# Mutating a Minibinder Against OIG-4

The target was OIG-4, an immunoglobulin domain-containing protein from *Caenorhabditis elegans*.

Target sequence: RGGRRGGKGKGKSNLQFAQVAEFSLVQTVLSDNRSAQIITGSHFSQTYRLGYKLLIICKARGDPRPTIKWYKEGAEIQPKASIHYYEKPIENDTIWSKLEVDPATMGDQGVYACVANNPHGVMAKNFKAEYTY

Starting minibinder, 64 residues: MQDFDVQVNPSRDSTEAIVDALERLEERGQPALLRAVLHAILRQNPERGREVAEELERRRRERQ

Predicted starting complex, target first:
């Protein structure tokens, strides 16, 4: 199958080329819909109170359904007493994932990432967690 | 710091294109995201991941 990426159009997205550009974009999206895509997630800025929960959510779609892994400062986060993972498969192509840190402490501040992965691609988004007193 | 996302396709993108995308993350102060994506590539396709890692290191040495 043509898992072909669409052409790069620097000025080809203007309105007078909208039908051609939109047609190419739609065909490209349909051709590449198999690769893992993060379609929704928490806001980038995540403020939490010390001793309360830090919650970050990520939802990804792809064919086959992607896996999601959580990273903090570039290292894969491992299960431990304060860290909980929740996952819910949705349809045949989508996964919802939540990282929960409860209770969250000063050491839980930093840059987190959700990484969605399947055989056809990798997509990642970052989140900045900061505490308040 | 600004939010970033990054998307690469190891089965279609050339090693050069993937490395270009990863270097942009590093240049914009996102080395943690670079490490996470490289880890994902290495886990899924170790040969491609090694190629990407080696090219990243080669470019770093050439900049010195």
């Amino acid at each position: 199958r043509g898992g072909r990426r669409g052409g790069k159009g620097k000025g080809k997205s203007n309105l007078q080329f909208a039908q051609v550009a939109e047609f190419s974009l739609v065909q490209t999206v349909l051709s590449d819909n198999r690769s893992a895509q993060i379609i929704t997630g928490s806001h980038f800025s995540q403020t939490y109170r010390l001793g309360y929960k830090l919650l970050i959510i990520c939802k990804a779609r792809g064919d086959p359904r992607p896996t999601i892994k959580w990273y903090k400062e570039g290292a894969e986060i491992q299960p431990k007493a304060s860290i909980h993972y929740y996952e819910k498969p949705i349809e045949n192509d989508t996964i919802w994932s939540k990282l929960e840190v409860d209770p969250a402490t000063m050491g839980d501040q930093g840059v987190y990432a959700c990484v969605a992965n399947n055989p056809h691609g990798v997509m990642a988004k970052n989140f900045k967690a900061e505490y308040t007193y | 710091m600004q939010d970033f996302d990054v998307q690469v396709n190891p089965s279609r993108d050339s090693t050069e294109a993937i490395v270009d995308a990863l270097e942009r993350l590093e240049e914009r102060g996102q080395p943690a995201l670079l490490r996470a994506v490289l880890h994902a590539i290495l886990r899924q396709n170790p040969e491609r991941g090694r190629e990407v890692a080696e090219e990243l290191e080669r470019r770093r040495r050439e900049r010195q």

The site lay mainly on the target's β-strands. The binder's strand paired with target Val122, Ala124 and Asn126 through backbone hydrogen bonds, while its second helix rested against target Tyr71, Glu73 and Gly74.

All structures and outcomes were computed, not measured by experiment. Each mutant was made from, and compared with, the best design so far, called the baseline.

## A40L and Q44E

In the binder's second helix, Ala40 touched target Val122, and Gln44 hydrogen-bonded to the backbone of target Asn118 and Pro119. With A40L and Q44E, predicted binding improved, and both were kept. Leu40 reached target Val115, Asn117 and Val122, while Glu44 only grazed target Asn117. Added hydrophobic packing may have helped, but neither mutation was tested alone.

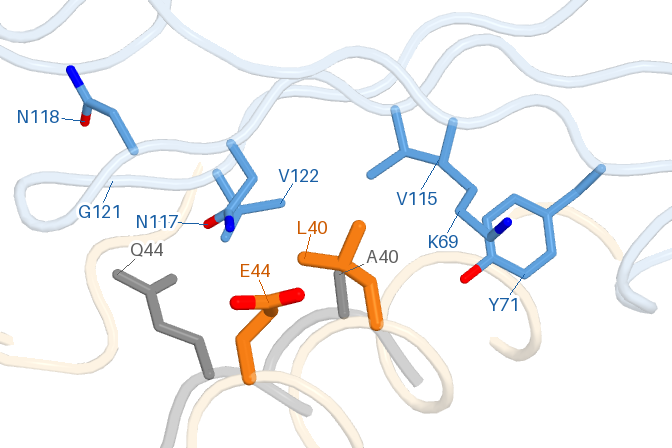
A40L and Q44E near target Val115, Asn117 and Val122, with old side chains gray, new ones orange and target residues blue. The close-ups each come from a single predicted structure, whose polar contacts are dashed; only those that persist from model to model count as bonds in the text.

## D5Q, V6F and L40A

Binder Asp5 touched target Met123 and Lys125, Val6 paired with target Ala124, and Leu40 covered the patch around target Val115. According to the prediction, this mutant bound worse than the baseline, and it was discarded. Gln5 paired with target Phe23, Ala40 gave up leucine's packing, and binder Leu33 and Arg43 lost contacts. Losses along the helix may have outweighed gains along the strand.

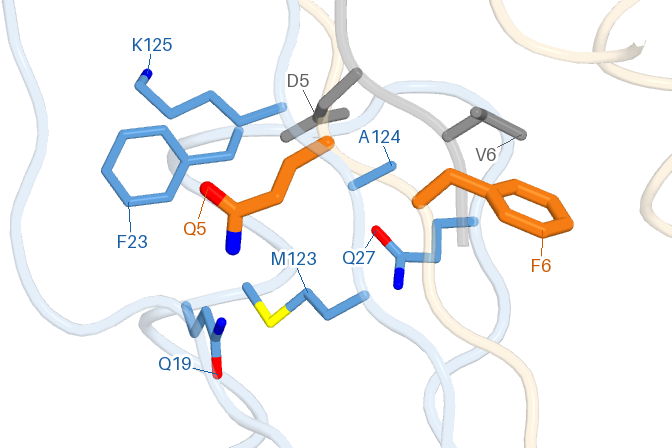
D5Q and V6F near target Phe23, Met123 and Ala124.

## M1Q and F4G

Binder Met1 lay against target Phe44 and Val111, and Phe4 bonded through its backbone to target Asn126. The modelled mutant looked like a better binder and became the baseline. Gln1 retained the Val111 contact, Gly4 kept the backbone bonds, and binder Gln2 also bonded to Asn126. The aromatic ring at position 4 was apparently dispensable.

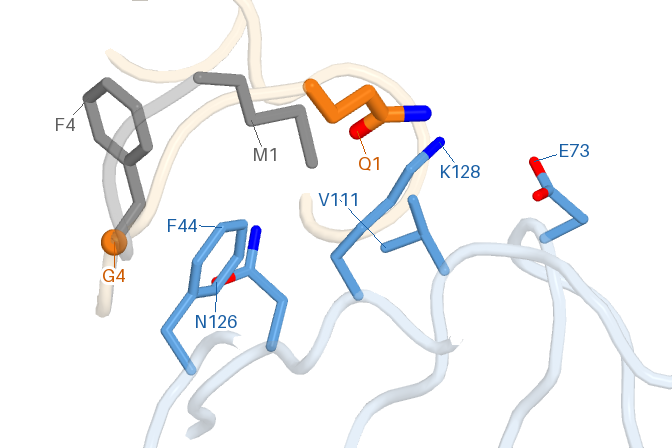
M1Q and F4G near target Phe44, Val111 and Asn126.

## D5E and Q30E

Binder Asp5 touched target Lys125, and Gln30 brushed target Asn126. Against the baseline, these mutations were predicted to leave a poorer binder and were dropped. Glu5 gained a salt bridge to Lys125 and contact with target Met123, but binder Leu33 lost its packing against Lys125 and Asn126, possibly the greater cost.

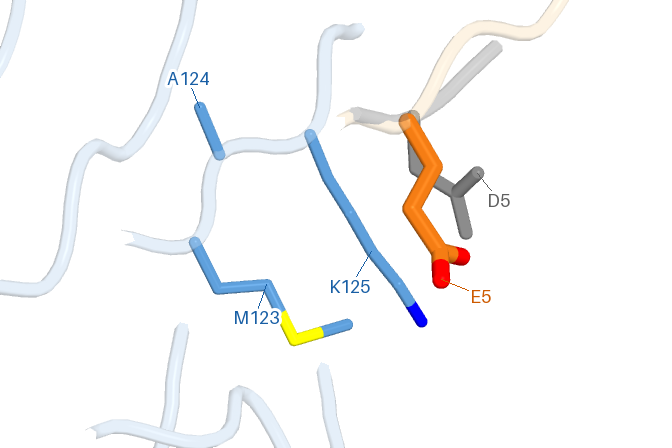
D5E near target Met123 and Lys125.

## V8Y and P10T

Binder Val8 paired with target Val122, and Pro10, in the following loop, leaned on the same residue. Predicted binding suffered greatly, so the baseline stood. The mutant could not be placed reliably, leaving its contacts unknown. Tyrosine's bulk or the loss of proline's rigidity may have disturbed the end of the strand.

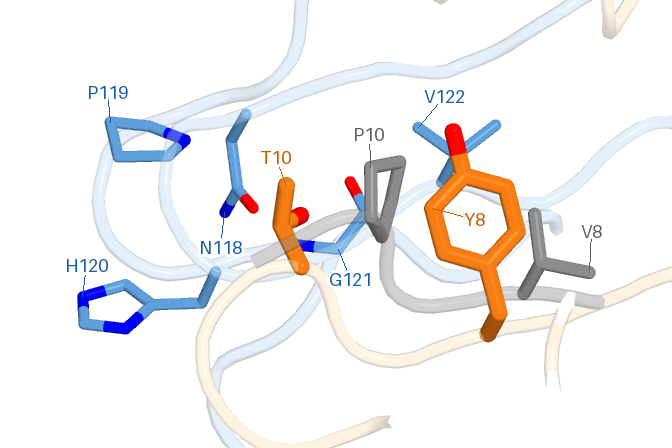
V8Y and P10T near target His120, Gly121 and Val122.

## R35T and H39R

On the binder's second helix, Arg35 hydrogen-bonded to the backbone of target Glu73, and His39 to target Tyr71. According to the prediction, the mutant bound far worse, and it was rejected. No dependable pose emerged. Shorter threonine and longer arginine may have been unable to reproduce those bonds.

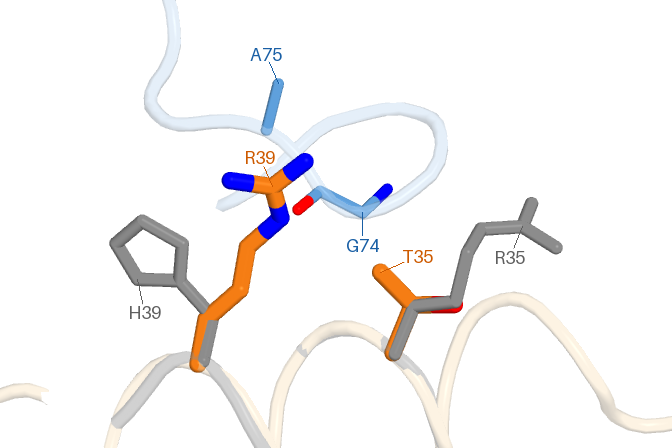
R35T and H39R near target Gly74 and Ala75, with the old binder laid onto the new pose.

## R43Q and V52I

Binder Arg43 formed a salt bridge with target Glu76, while Val52, in the third helix, had no lasting target contact. The computed mutant looked like a better binder and was adopted. Gln43 hydrogen-bonded to target Lys69, and Ile52 stayed off the interface. A neutral amide plausibly suited that lysine better than another positive charge did.

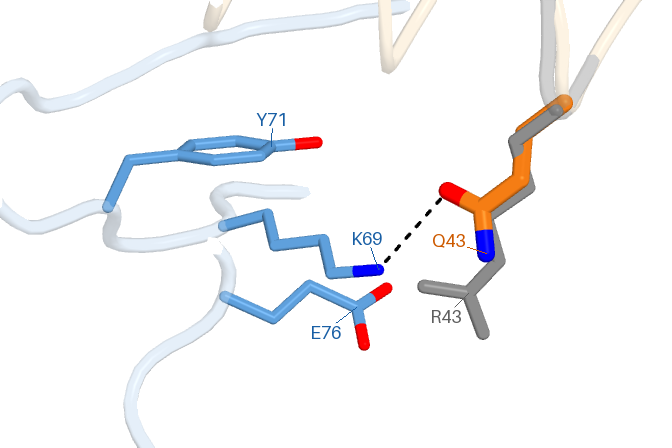
R43Q near target Lys69 and Glu76.

## N9H and R35A

Binder loop residue Asn9 touched target Gly121, and Arg35 bonded to the backbone of target Glu73. These mutations were predicted to leave a poorer binder and were not kept. His9 met target Thr28 instead, while Ala35 still touched target Gly74 but lost the hydrogen bond, a possible cause of the decline.

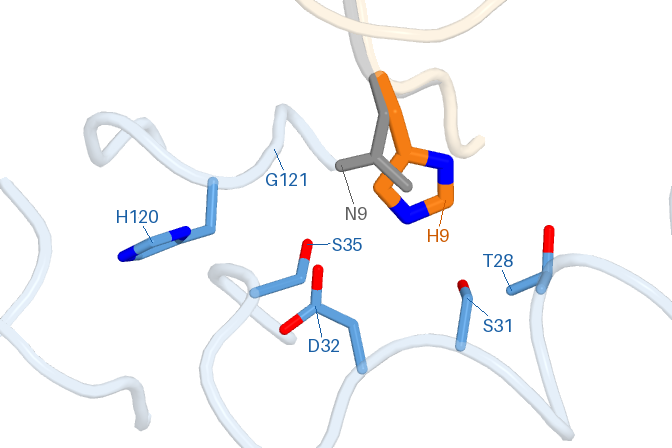
N9H near target Thr28 and Gly121, with the old binder laid onto the new pose.

## Q2P, D3P and V6I

Binder Gln2 and Val6 made backbone bonds to target Asn126 and Ala124, respectively, and Asp3 touched target Phe44. Predicted binding improved, and all three mutations were carried forward. The contacts were unchanged and did not explain the gain. Prolines may have stiffened the terminus, and isoleucine generally suits strands.

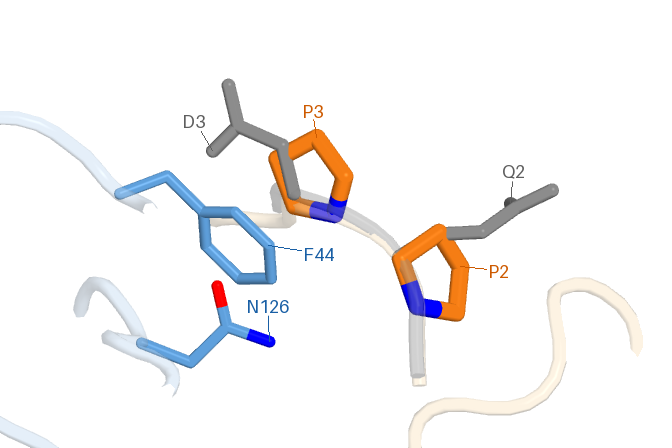
Q2P and D3P near target Phe44 and Asn126.

## G4F, I6F and H39D

Binder Gly4 and Ile6 paired with the target strand, while His39 contacted target Tyr71 and Glu76. According to the prediction, this mutant bound far worse, so the baseline remained. Phe6 stayed paired, but Phe4 touched target Asn126 without the backbone bonds, and Asp39 made no stable contact. Weaker pairing and repulsion from Glu76 could both have contributed.

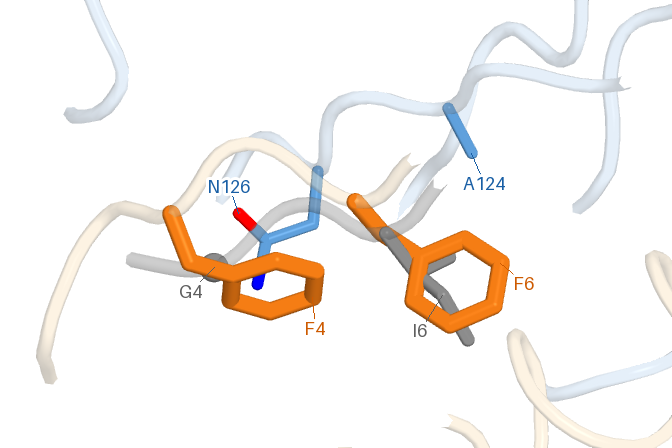
G4F and I6F near target Ala124 and Asn126.

## P3E and L40A

Binder Pro3 touched target Phe44, and Leu40 lay against target Val115, Asn117 and Val122. The modelled mutant looked like a slightly better binder and became the baseline. Glu3 kept the Phe44 contact, whereas Ala40 only skimmed the target. These contacts did not explain the gain, but suggested that leucine's packing was not essential.

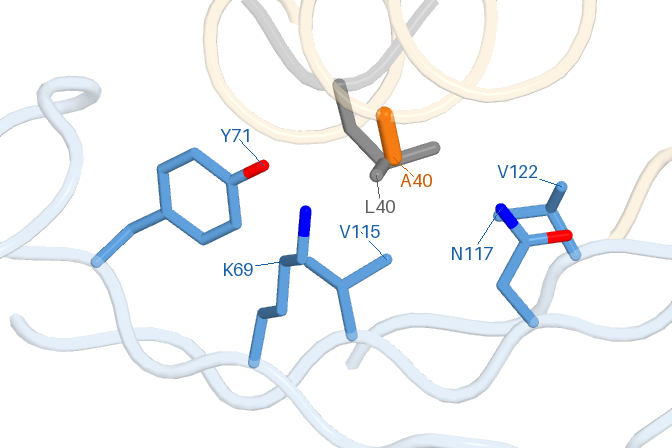
L40A near target Tyr71, Val115 and Asn117.

## R12L and A36W

Binder loop residue Arg12 grazed target Asp32, and helical Ala36 sat against target Tyr71. The mutations were predicted to leave a far poorer binder and were discarded. No reliable pose was found. Tryptophan may have been too large for the space beside Tyr71.

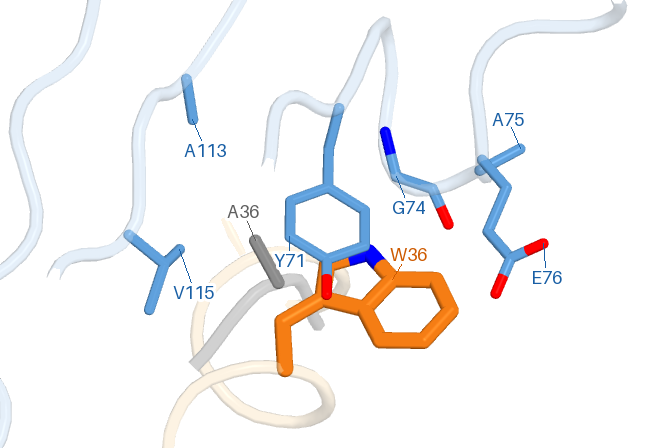
A36W near target Tyr71, Ala113 and Val115.

## R28I and Q43K

Binder Arg28, in the first helix, had no persistent target contact, while Gln43 bonded to target Lys69. Predicted binding suffered greatly, and the baseline stood. Ile28 remained off the interface. Lys43 formed a salt bridge with target Glu76 but returned positive charge beside Lys69, a likely penalty, although an effect of R28I could not be excluded.

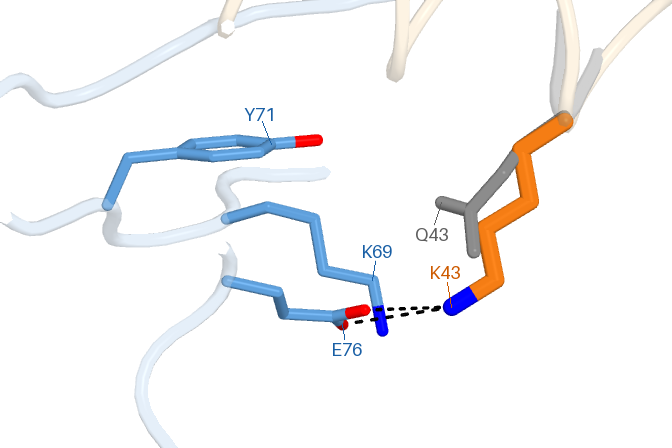
Q43K near target Lys69 and Glu76.

## D5W and R24V

Binder Asp5 touched target Lys125, while Arg24, in the first helix, had no regular target partner. According to the prediction, the mutant bound better, and it became the baseline. The pose shifted, with Trp5 against target Met123 and Lys125, and Val24 against target Phe17. Either mutation may have helped by burying nonpolar surface.

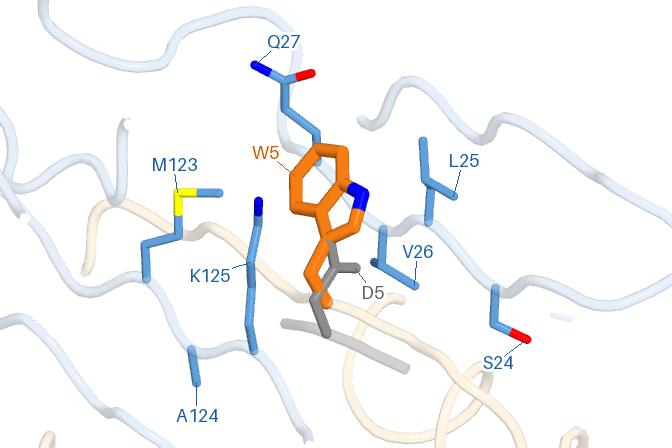
D5W near target Met123 and Lys125.

## Q1V and A17Y

Binder Gln1 touched target Val111, and Ala17, in the first helix, brushed target Leu15. The modelled mutant looked like a worse binder and was dropped. Val1 kept its predecessor's contact, while Tyr17 reached target Val20 in a shifted pose. The larger ring may have forced a less favorable fit.

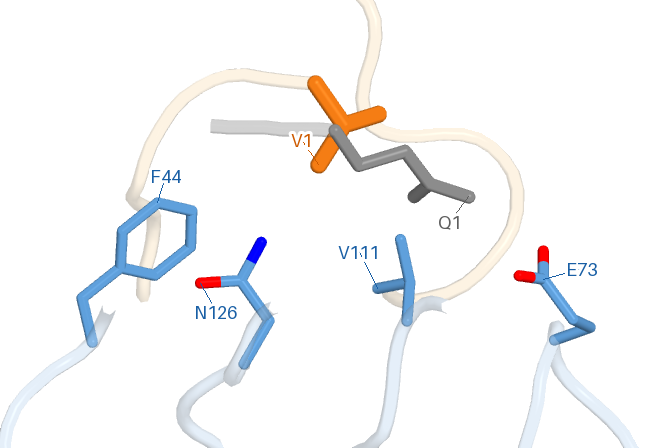
Q1V near target Phe44 and Val111.

## W5E and A17E

Binder Trp5 covered target Met123 and Lys125, and Ala17 lightly touched target Leu15. These mutations were predicted to leave a poorer binder and were rejected. The pose moved, and Glu17 only grazed the target's N-terminus. Glu5 formed a salt bridge with Lys125 but lost Met123, suggesting that charge pairing was a poor substitute for aromatic packing.

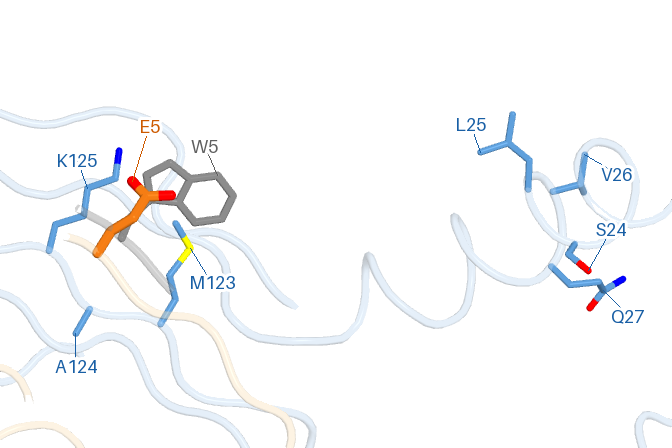
W5E near target Met123 and Lys125.

## A21M and E27D

In the binder's first helix, Ala21 rested on target Leu15, and Glu27 grazed target Gly3. Predicted binding suffered, and neither mutation was kept. In an altered pose, Met21 met target Gly11, Asp27 had no stable contact, and binder Pro10 left target Val122. Methionine may have been too long for alanine's place.

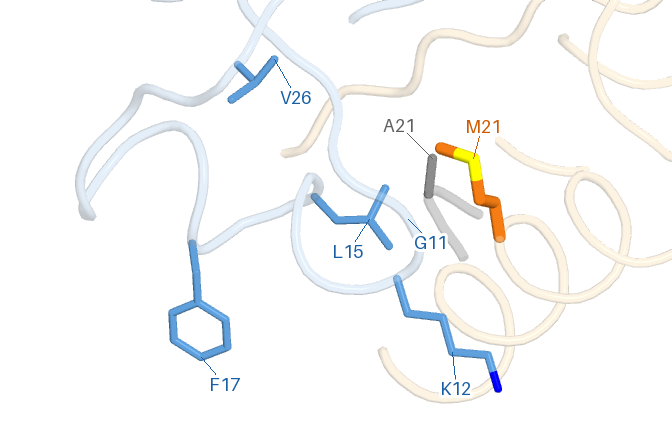
A21M near target Gly11, Leu15 and Phe17.

## What the target wants from a binder

The best design was the baseline established by D5W and R24V. It also carried M1Q, Q2P, D3E, F4G, V6I, R43Q, Q44E and V52I relative to the start. It was predicted to bind far better than the starting design, through a confidently modelled interface.

Final sequence: QPEGWIQVNPSRDSTEAIVDALEVLEERGQPALLRAVLHAILQENPERGREIAEELERRRRERQ

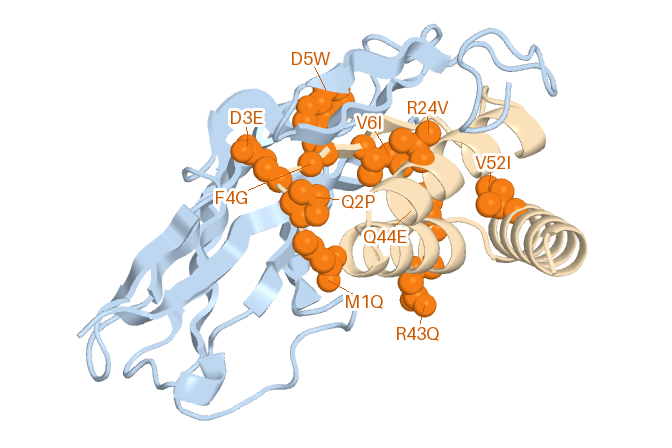
The final complex, with the target pale blue, the binder pale orange and side chains that differ from the start as orange spheres.

Because mutations always came in groups, the preferences of single positions remained inferences. The predictions favored a binder strand whose Gly4, Ile6 and Val8 paired with target Asn126, Ala124 and Val122, followed by Pro10. They favored nonpolar packing by binder Trp5 on target Met123 and Lys125, Val24 on target Phe17, and a small Ala21 on target Leu15.

In the binder's second helix, they favored Leu33 against the target strand, a small Ala36 against target Tyr71, and hydrogen bonds from Arg35 and His39 to the target's Glu73 backbone and Tyr71. Alanine sufficed at position 40. Neutral glutamine was preferred at 43, although its bond to target Lys69 was not seen in the final model.

The predictions disfavored mutants with added bulk at binder positions 8, 17, 21 or 36, phenylalanine at 4 or 6, replacements at 35 or 39, or positive charge at 43. New salt bridges at positions 5 and 43 were not enough to improve predicted binding.